# Design review: a nanobody against an ABM domain-containing protein

Target, an ABM domain-containing protein from a marine metagenome: MSVMVTVEFPLQPGKRDEFIGLLREALKDTRAYDGNESVDTLVEHGDTSVLLIEKWQTAEHHKAYHQWRIDTGLGELIGPFVSGAPIVRYFDSNIA

Starting nanobody, numbered sequentially along the chain: EVQLVESGGGLVQTGGSLRLSCTASGSFSDAYLSGWYRQVPGTQYELVAGILGESFISYEDSVKGRFTISRDNAKNTLYLQMNSLKPEDTGMYYCAGAGKGSRSLSWGQGTQVTVSS

Structure prediction before any mutation:
Amino acid sequence: MSVMVTVEFPLQPGKRDEFIGLLREALKDTRAYDGNESVDTLVEHGDTSVLLIEKWQTAEHHKAYHQWRIDTGLGELIGPFVSGAPIVRYFDSNIA
Amino acid sequence: EVQLVESGGGLVQTGGSLRLSCTASGSFSDAYLSGWYRQVPGTQYELVAGILGESFISYEDSVKGRFTISRDNAKNTLYLQMNSLKPEDTGMYYCAGAGKGSRSLSWGQGTQVTVSS
């Protein structure tokens, strides 16, 4: 059963375009990672955050992917663009 | 998983230039992340410049406009061109990278850069 995952990145002022550029490169590997089914990128009005809406085969697939990003240095790369820790949430889909 | 070897460090005067090189045992064309980190004595490692994927390049604010990162996939080599060097740039510089199948960053041994005033 697929799971939906949201990842919210609160942005530093003026960093939207550069962060989207980072995501264009990073999400190529996300979409290729074991268990990923889709990723959509949304920008909040006013450029205050970026929201990823992701579909994964299981929550465990996303947790493994997330740990891989931490272990391979993405956290240091994104640090200058964000104003706080990314917020990750897991959802079941198609209930209503 | 890859072995990385840095070279090109040394002693240079303020305003001078150095070019750091990092050669990988594997192919940089498979790297999803590659970059240069530095450690100023008594501080944490910090990312100086990085390449994510094919084309995204990011620099620490203090080096923008002075340093240029590049990658030559034919030579399996990552470069850092360092111009207009300042004493604050003194530190140990490390090449680091991760391939798509890597579990963690691989690090080189480091090359010392010393900028005299």

All structures and binding effects here were computed rather than measured, and are at best informed estimates.

## The CDR loops

Candidate p.Phe56Ala + p.Ser104Gly + p.Leu105Pro showed a loss in predicted affinity against the starting design, which remained the template. It could not be placed reliably on the target. In the template, binder Phe56 lay against target Glu18, Gly21, Leu22, Glu25 and Phe81, a surface too broad for alanine to cover. Binder Ser104 touched target Asp71, and binder Leu105 formed a backbone hydrogen bond with the same residue. Proline, lacking an amide hydrogen, may have disrupted that bond.

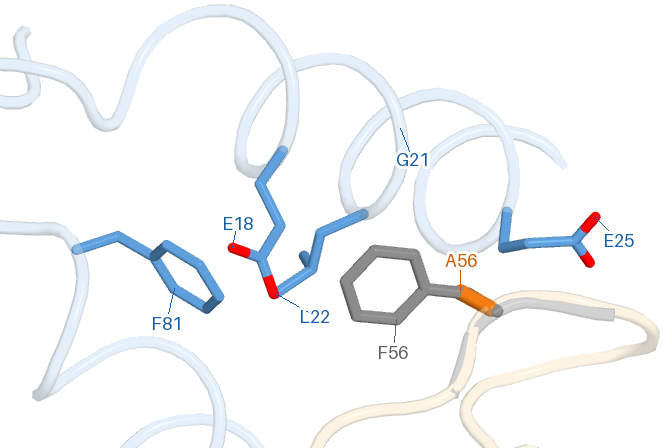
The p.Phe56Ala change, overlaid on the earlier pose by target Glu18, Gly21, Leu22, Glu25 and Phe81, with the old side chain gray, the new one orange and target residues blue. In every panel, a dashed line is a polar contact in that particular model; only those that persist from model to model count as bonds in the text.

Next to the template, p.Leu33Met + p.Ser55Thr was predicted to be far weaker. Binder Leu33 had rested on target Gly73 and Leu77, while binder Ser55 hydrogen-bonded to target Glu25. Both changes were conservative, and with no dependable model of the complex, the size of the loss went unexplained.

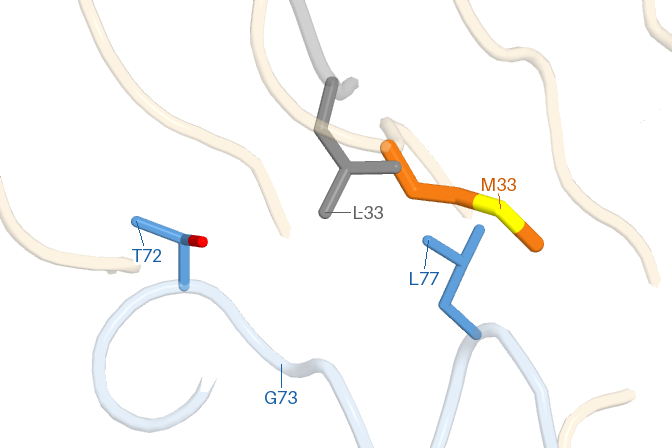
The p.Leu33Met change near target Thr72, Gly73 and Leu77.

## CDR1 and CDR3 along target Trp68 to Gly73

The binder with p.Tyr32Ile + p.Lys100Arg was predicted to outbind the template and replaced it. Binder Ile32 kept tyrosine's packing against target Trp68 and Thr72, but gave up the hydrogen bonds to Thr72 and the contact with target Asp29. Binder Arg100 preserved lysine's salt bridge to Asp29. The tyrosine hydrogen bonds thus appeared dispensable, and arginine's guanidinium may have paired better with the carboxylate, though neither change was tested alone.

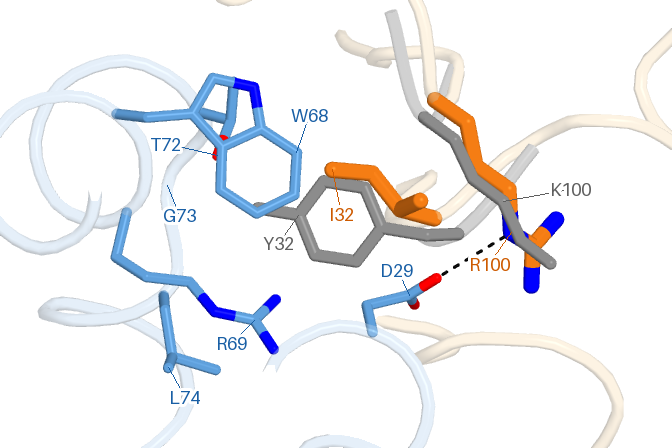
The p.Tyr32Ile and p.Lys100Arg changes with target Asp29, Trp68 and Thr72.

The p.Ile32Leu + p.Gly50Tyr + p.Leu105Asp candidate was dropped, with much worse predicted binding and no trustworthy pose. Leucine kept binder position 32 aliphatic, but the other changes were drastic. Tyrosine added a large ring where binder Gly50 had only grazed target Leu77. Aspartate replaced binder Leu105, which had covered target Thr72 and Gly73, and may have been repelled by target Asp71.

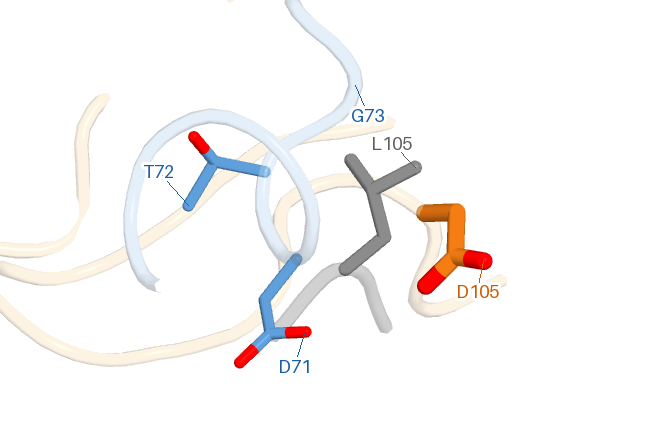
The p.Leu105Asp change beside target Asp71, Thr72 and Gly73.

In the model, p.Ser58Asn + p.Ser104Asp + p.Leu105Asn seemed to hurt binding badly, and the binding mode became uncertain. Binder Ser58 had touched target Leu77 and Phe81, nonpolar neighbors with little to offer an amide. The CDR3 changes brought a short acidic side chain toward target Asp71 and removed the leucine over target Thr72. Any of these could have contributed.

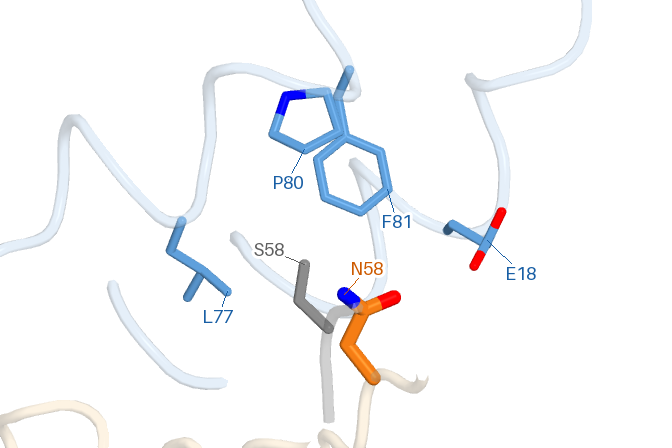
The p.Ser58Asn change near target Leu77, Pro80 and Phe81.

Candidate p.Ile32Lys + p.Phe56Tyr showed a large loss in computed affinity, and no convincing complex emerged. Lysine put a charge where binder Ile32 had met target Trp68 and Thr72. Tyrosine added a hydroxyl to the binder ring lying on target Gly21 and Leu22. Burying either polar group would probably have been costly.

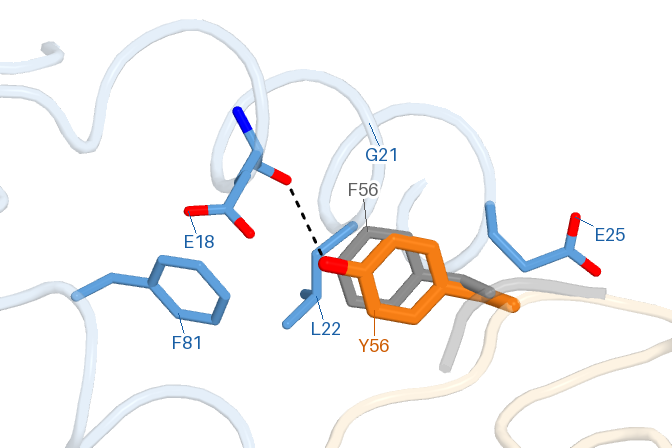
The p.Phe56Tyr change with target Glu18, Gly21, Leu22, Glu25 and Phe81.

## CDR2 and the patch around target Leu22 and Leu77

Compared with the template, p.Leu52Val + p.Phe56Tyr + p.Tyr59Glu was predicted to be much weaker. Binder Leu52 had reached target Leu22, Glu25, Ala26, Leu74 and Leu77, whereas the shorter valine kept only Leu22 and Ala26. Binder Tyr56 held no consistent contact, and binder Leu47 lost target Glu76. New packing of binder Glu59 on target Pro80 evidently did not make up for the thinner hydrophobic center.

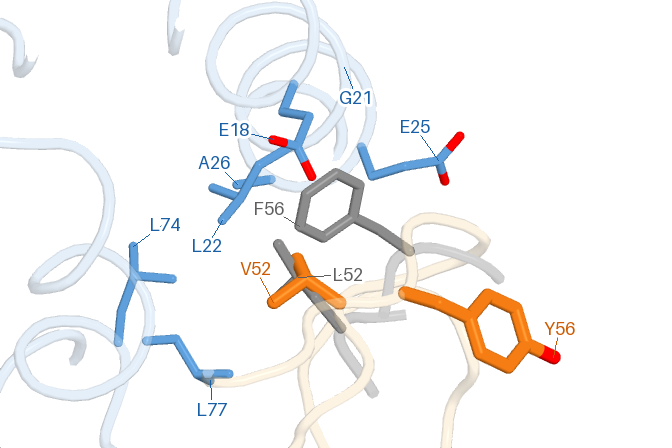
The p.Leu52Val and p.Phe56Tyr changes facing target Leu22, Glu25, Ala26, Leu74 and Leu77.

The binder with p.Gly50Pro + p.Tyr59Gly + p.Ser102Asn fell far short of the template in predicted binding, and its position was unresolved. Binder Gly50 and Tyr59 had only brushed target Leu77 and Pro80, respectively, so proline and glycine may instead have disturbed the nanobody's own strands. Binder Ser102 had hydrogen-bonded to target Trp68 through the backbone, a contact that could depend on loop shape.

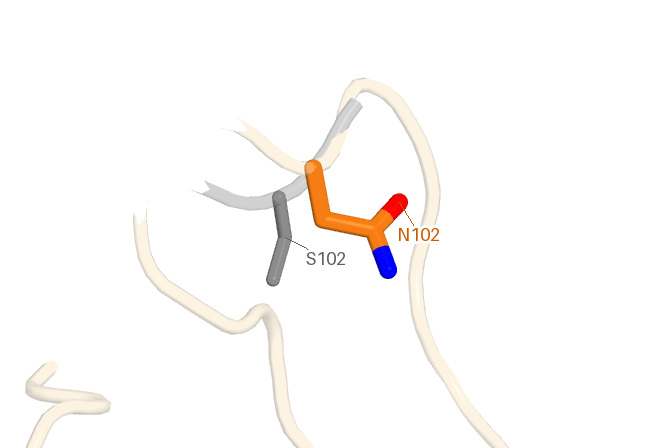
The p.Ser102Asn change overlaid on the earlier pose, with no target residue near enough to show.

The p.Ile32Val + p.Gly50Ala candidate was kept as the new template, with better predicted binding. The contacts did not explain the gain. Binder Val32 retained target Trp68 but lost Thr72, and binder Ala50 still only grazed target Leu77. Binder Leu33 and Phe56 also lost target Gly73 and Phe81, respectively. Alanine may have steadied the backbone, since it is less flexible than glycine.

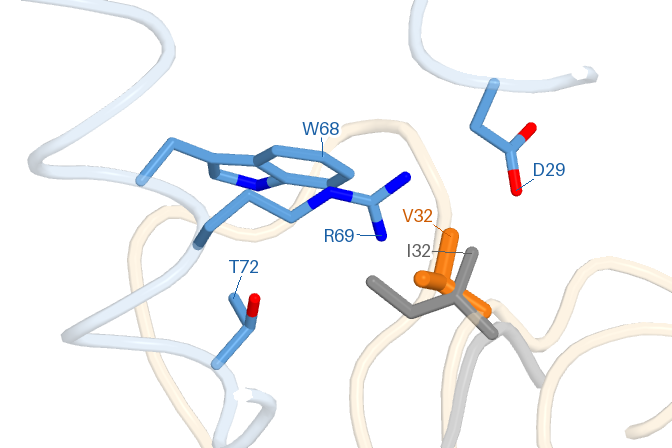
The p.Ile32Val change near target Asp29, Trp68 and Thr72.

By prediction, p.Ala50Ile + p.Ser104Gly hurt binding severely. Binder Ile50 did pack against target Leu77, and binder Leu33 regained target Gly73. However, binder Gly104 kept only a faint touch on target Asp71 and Thr72, binder Leu105 left Gly73, and binder Leu47 left target Glu76. Extra bulk may have shifted the fit, or glycine may have loosened CDR3.

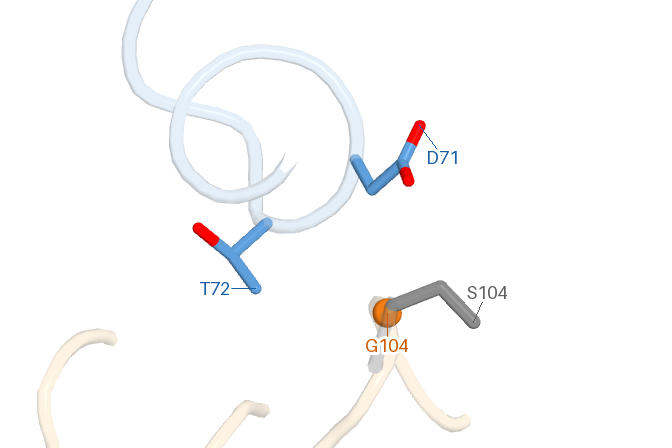
The p.Ser104Gly change beside target Asp71 and Thr72.

## Packing across both target helices

Candidate p.Phe56Trp + p.Arg103Asn + p.Leu105Arg showed a steep loss in predicted affinity. Binder Trp56 gained target Leu77 and Phe81 but left Glu18, while binder Asn103 stayed peripheral. Binder Arg105 formed a salt bridge with target Glu76, which also accepted a hydrogen bond from binder Tyr37. In exchange, the backbone bond from binder position 105 to target Asp71 disappeared, as did the packing of binder Leu47 and Ser104. The new polar contacts were apparently a poor trade.

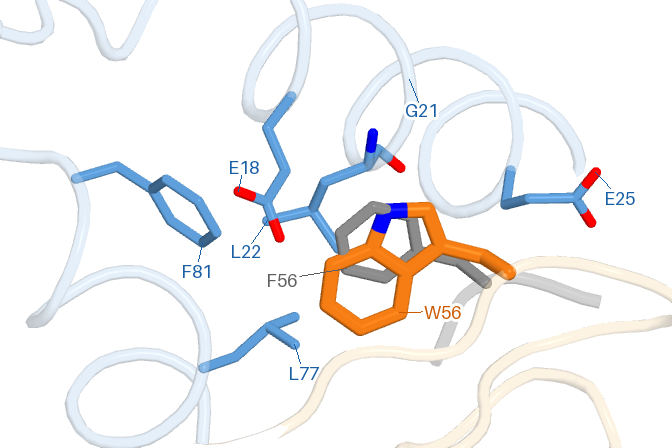
The p.Phe56Trp change with target Gly21, Leu22, Glu25, Leu77 and Phe81.

Against the template, p.Val32Leu + p.Ser58Thr + p.Ser104Glu was predicted to be stronger and took its place. Binder Leu32 reached target Asp29 and Thr72 as well as Trp68. Binder Thr58 and Ala50 now both packed on target Leu77, although binder Leu47 lost target Glu76. Binder Glu104 lay against target Asp71 despite their shared charge, perhaps because its length let the carboxylate turn away. Fuller packing was a plausible source of the gain, and leucine now looked an unlikely cause of the earlier loss that included p.Ile32Leu.

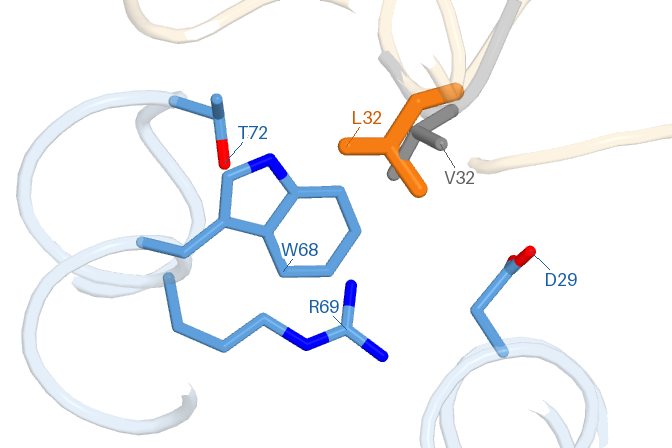
The p.Val32Leu change with target Asp29, Trp68 and Thr72.

The binder with p.Leu52Arg + p.Thr58Ile + p.Ser102Ala was predicted to underperform the template by a wide margin and could not be docked with confidence. Arginine put a long, charged side chain where binder Leu52 had nestled among target Leu22, Leu74 and Leu77, making it the likeliest problem. Isoleucine also enlarged binder position 58 beside Leu77, and alanine removed the hydroxyl of binder Ser102.

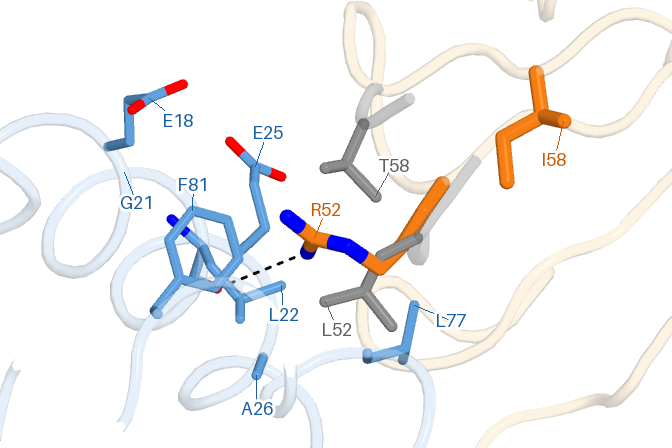
The p.Leu52Arg and p.Thr58Ile changes near target Leu22, Glu25, Leu77 and Phe81.

The p.Leu52Gln + p.Ser102Ile candidate was dropped, with far worse predicted binding and an uncertain pose. Even uncharged, glutamine was probably too polar for the target's leucine cluster. Isoleucine's branching could also have distorted the binder loop that hydrogen-bonded to target Trp68.

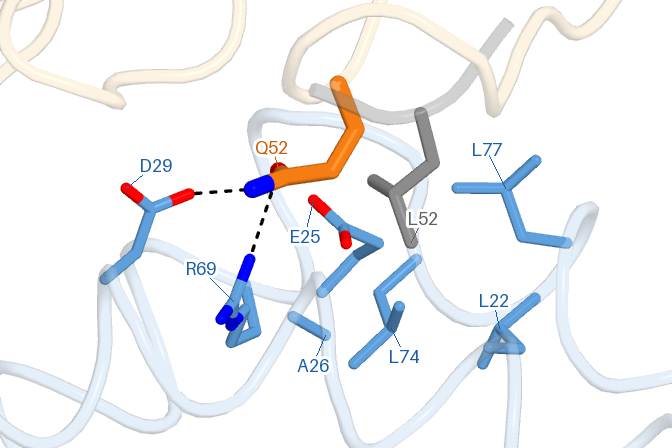
The p.Leu52Gln change facing target Leu22, Ala26, Leu74 and Leu77.

## CDR3 by target Asp29 and Trp68

In the model, p.Arg100Asn + p.Arg103Met + p.Glu104Asp seemed to weaken binding greatly. Binder Asn100 lost the salt bridge to target Asp29 and found no lasting replacement. Binder Asp104 held its charge close to target Asp71, while binder Met103 remained marginal. Salt bridges appeared elsewhere, from binder Asp61 and Lys64 to target Lys15 and Glu18, respectively, but did not appear to offset the less favorable charges in CDR3.

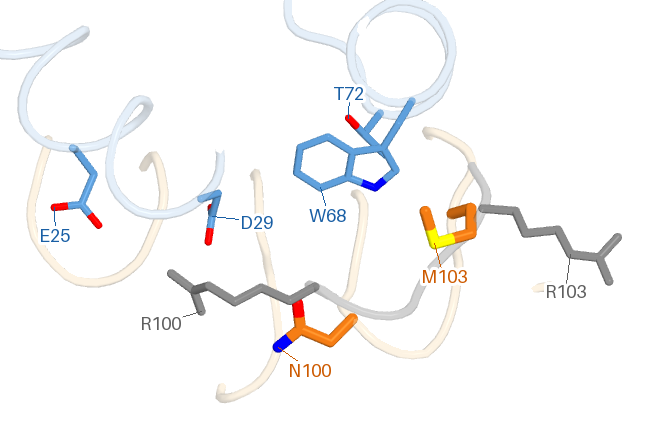
The p.Arg100Asn and p.Arg103Met changes near target Asp29, Trp68 and Thr72.

Candidate p.Arg100Tyr + p.Ser102Thr showed a large loss in expected affinity. Binder Tyr100 still lay against target Asp29 but could not form a salt bridge. Binder Thr102 kept the backbone bond to target Trp68, and binder Lys64 again paired with target Glu18. The missing charge at binder position 100 was therefore the most apparent explanation.

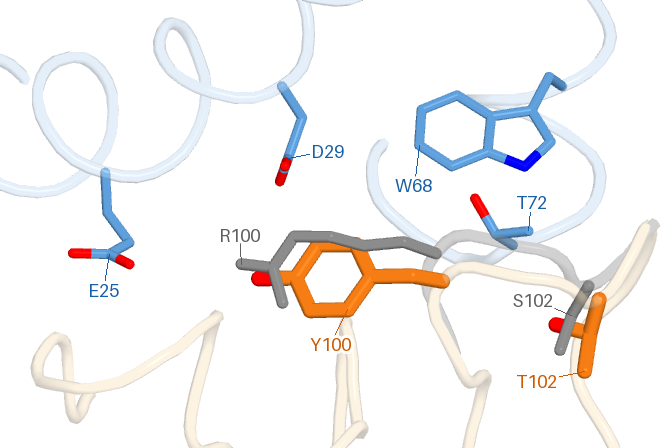
The p.Arg100Tyr and p.Ser102Thr changes with target Glu25, Asp29, Trp68 and Thr72.

Relative to the template, p.Ser55His + p.Ser102Leu was predicted to be far weaker, with no reliable binding geometry. Both changes replaced small binder serines with bulkier residues. Histidine may have been unable to reproduce the hydrogen bond to target Glu25, and leucine may have reshaped the loop beside target Trp68.

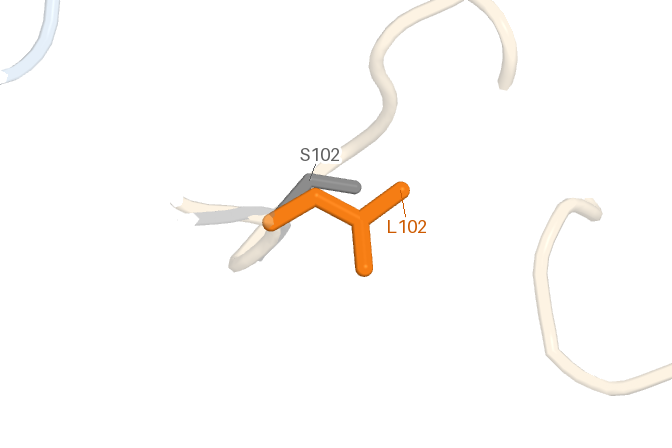
The p.Ser102Leu change overlaid on the earlier pose, with no target residue within drawing range.

## The overall interface

The best design carried p.Tyr32Leu + p.Gly50Ala + p.Ser58Thr + p.Lys100Arg + p.Ser104Glu. It was predicted to bind far better than the starting nanobody, and its interface was modelled with confidence.

Final sequence: EVQLVESGGGLVQTGGSLRLSCTASGSFSDALLSGWYRQVPGTQYELVAAILGESFITYEDSVKGRFTISRDNAKNTLYLQMNSLKPEDTGMYYCAGAGRGSRELSWGQGTQVTVSS

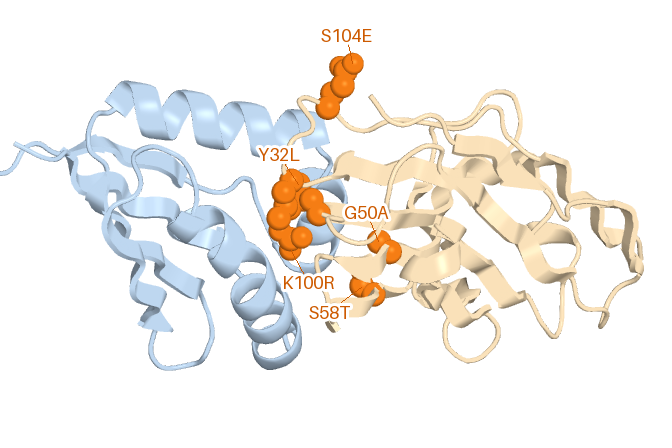
The final complex, with the target pale blue, the binder pale orange and side chains that differ from the start as orange spheres.

Because changes always came in groups, individual preferences were inferred. The predictions favored a hydrophobic center, with binder Leu52 among target Leu22, Ala26, Leu74 and Leu77, and binder Phe56 over target Gly21 and Leu22. Target Leu77 was best surrounded by binder Leu33 and Leu47, with modest side chains at 50 and 58, namely alanine and threonine. Target Trp68 suited an aliphatic residue at binder position 32.

Around that center, the predictions favored a positive charge at binder position 100 for target Asp29, and binder Ser55 for target Glu25. They also favored keeping binder Ser102 and Leu105, with their backbone bonds to target Trp68 and Asp71. Glutamate was accommodated at binder position 104.

The modelled losses argued against shortening binder Leu52 or making it polar, and against replacing binder Phe56, Ser102 or Leu105. They also argued against bulk at binder position 50, glycine or aspartate at 104, and a neutral residue at 100. New salt bridges at the edge did not rescue any candidate that had given up these central features.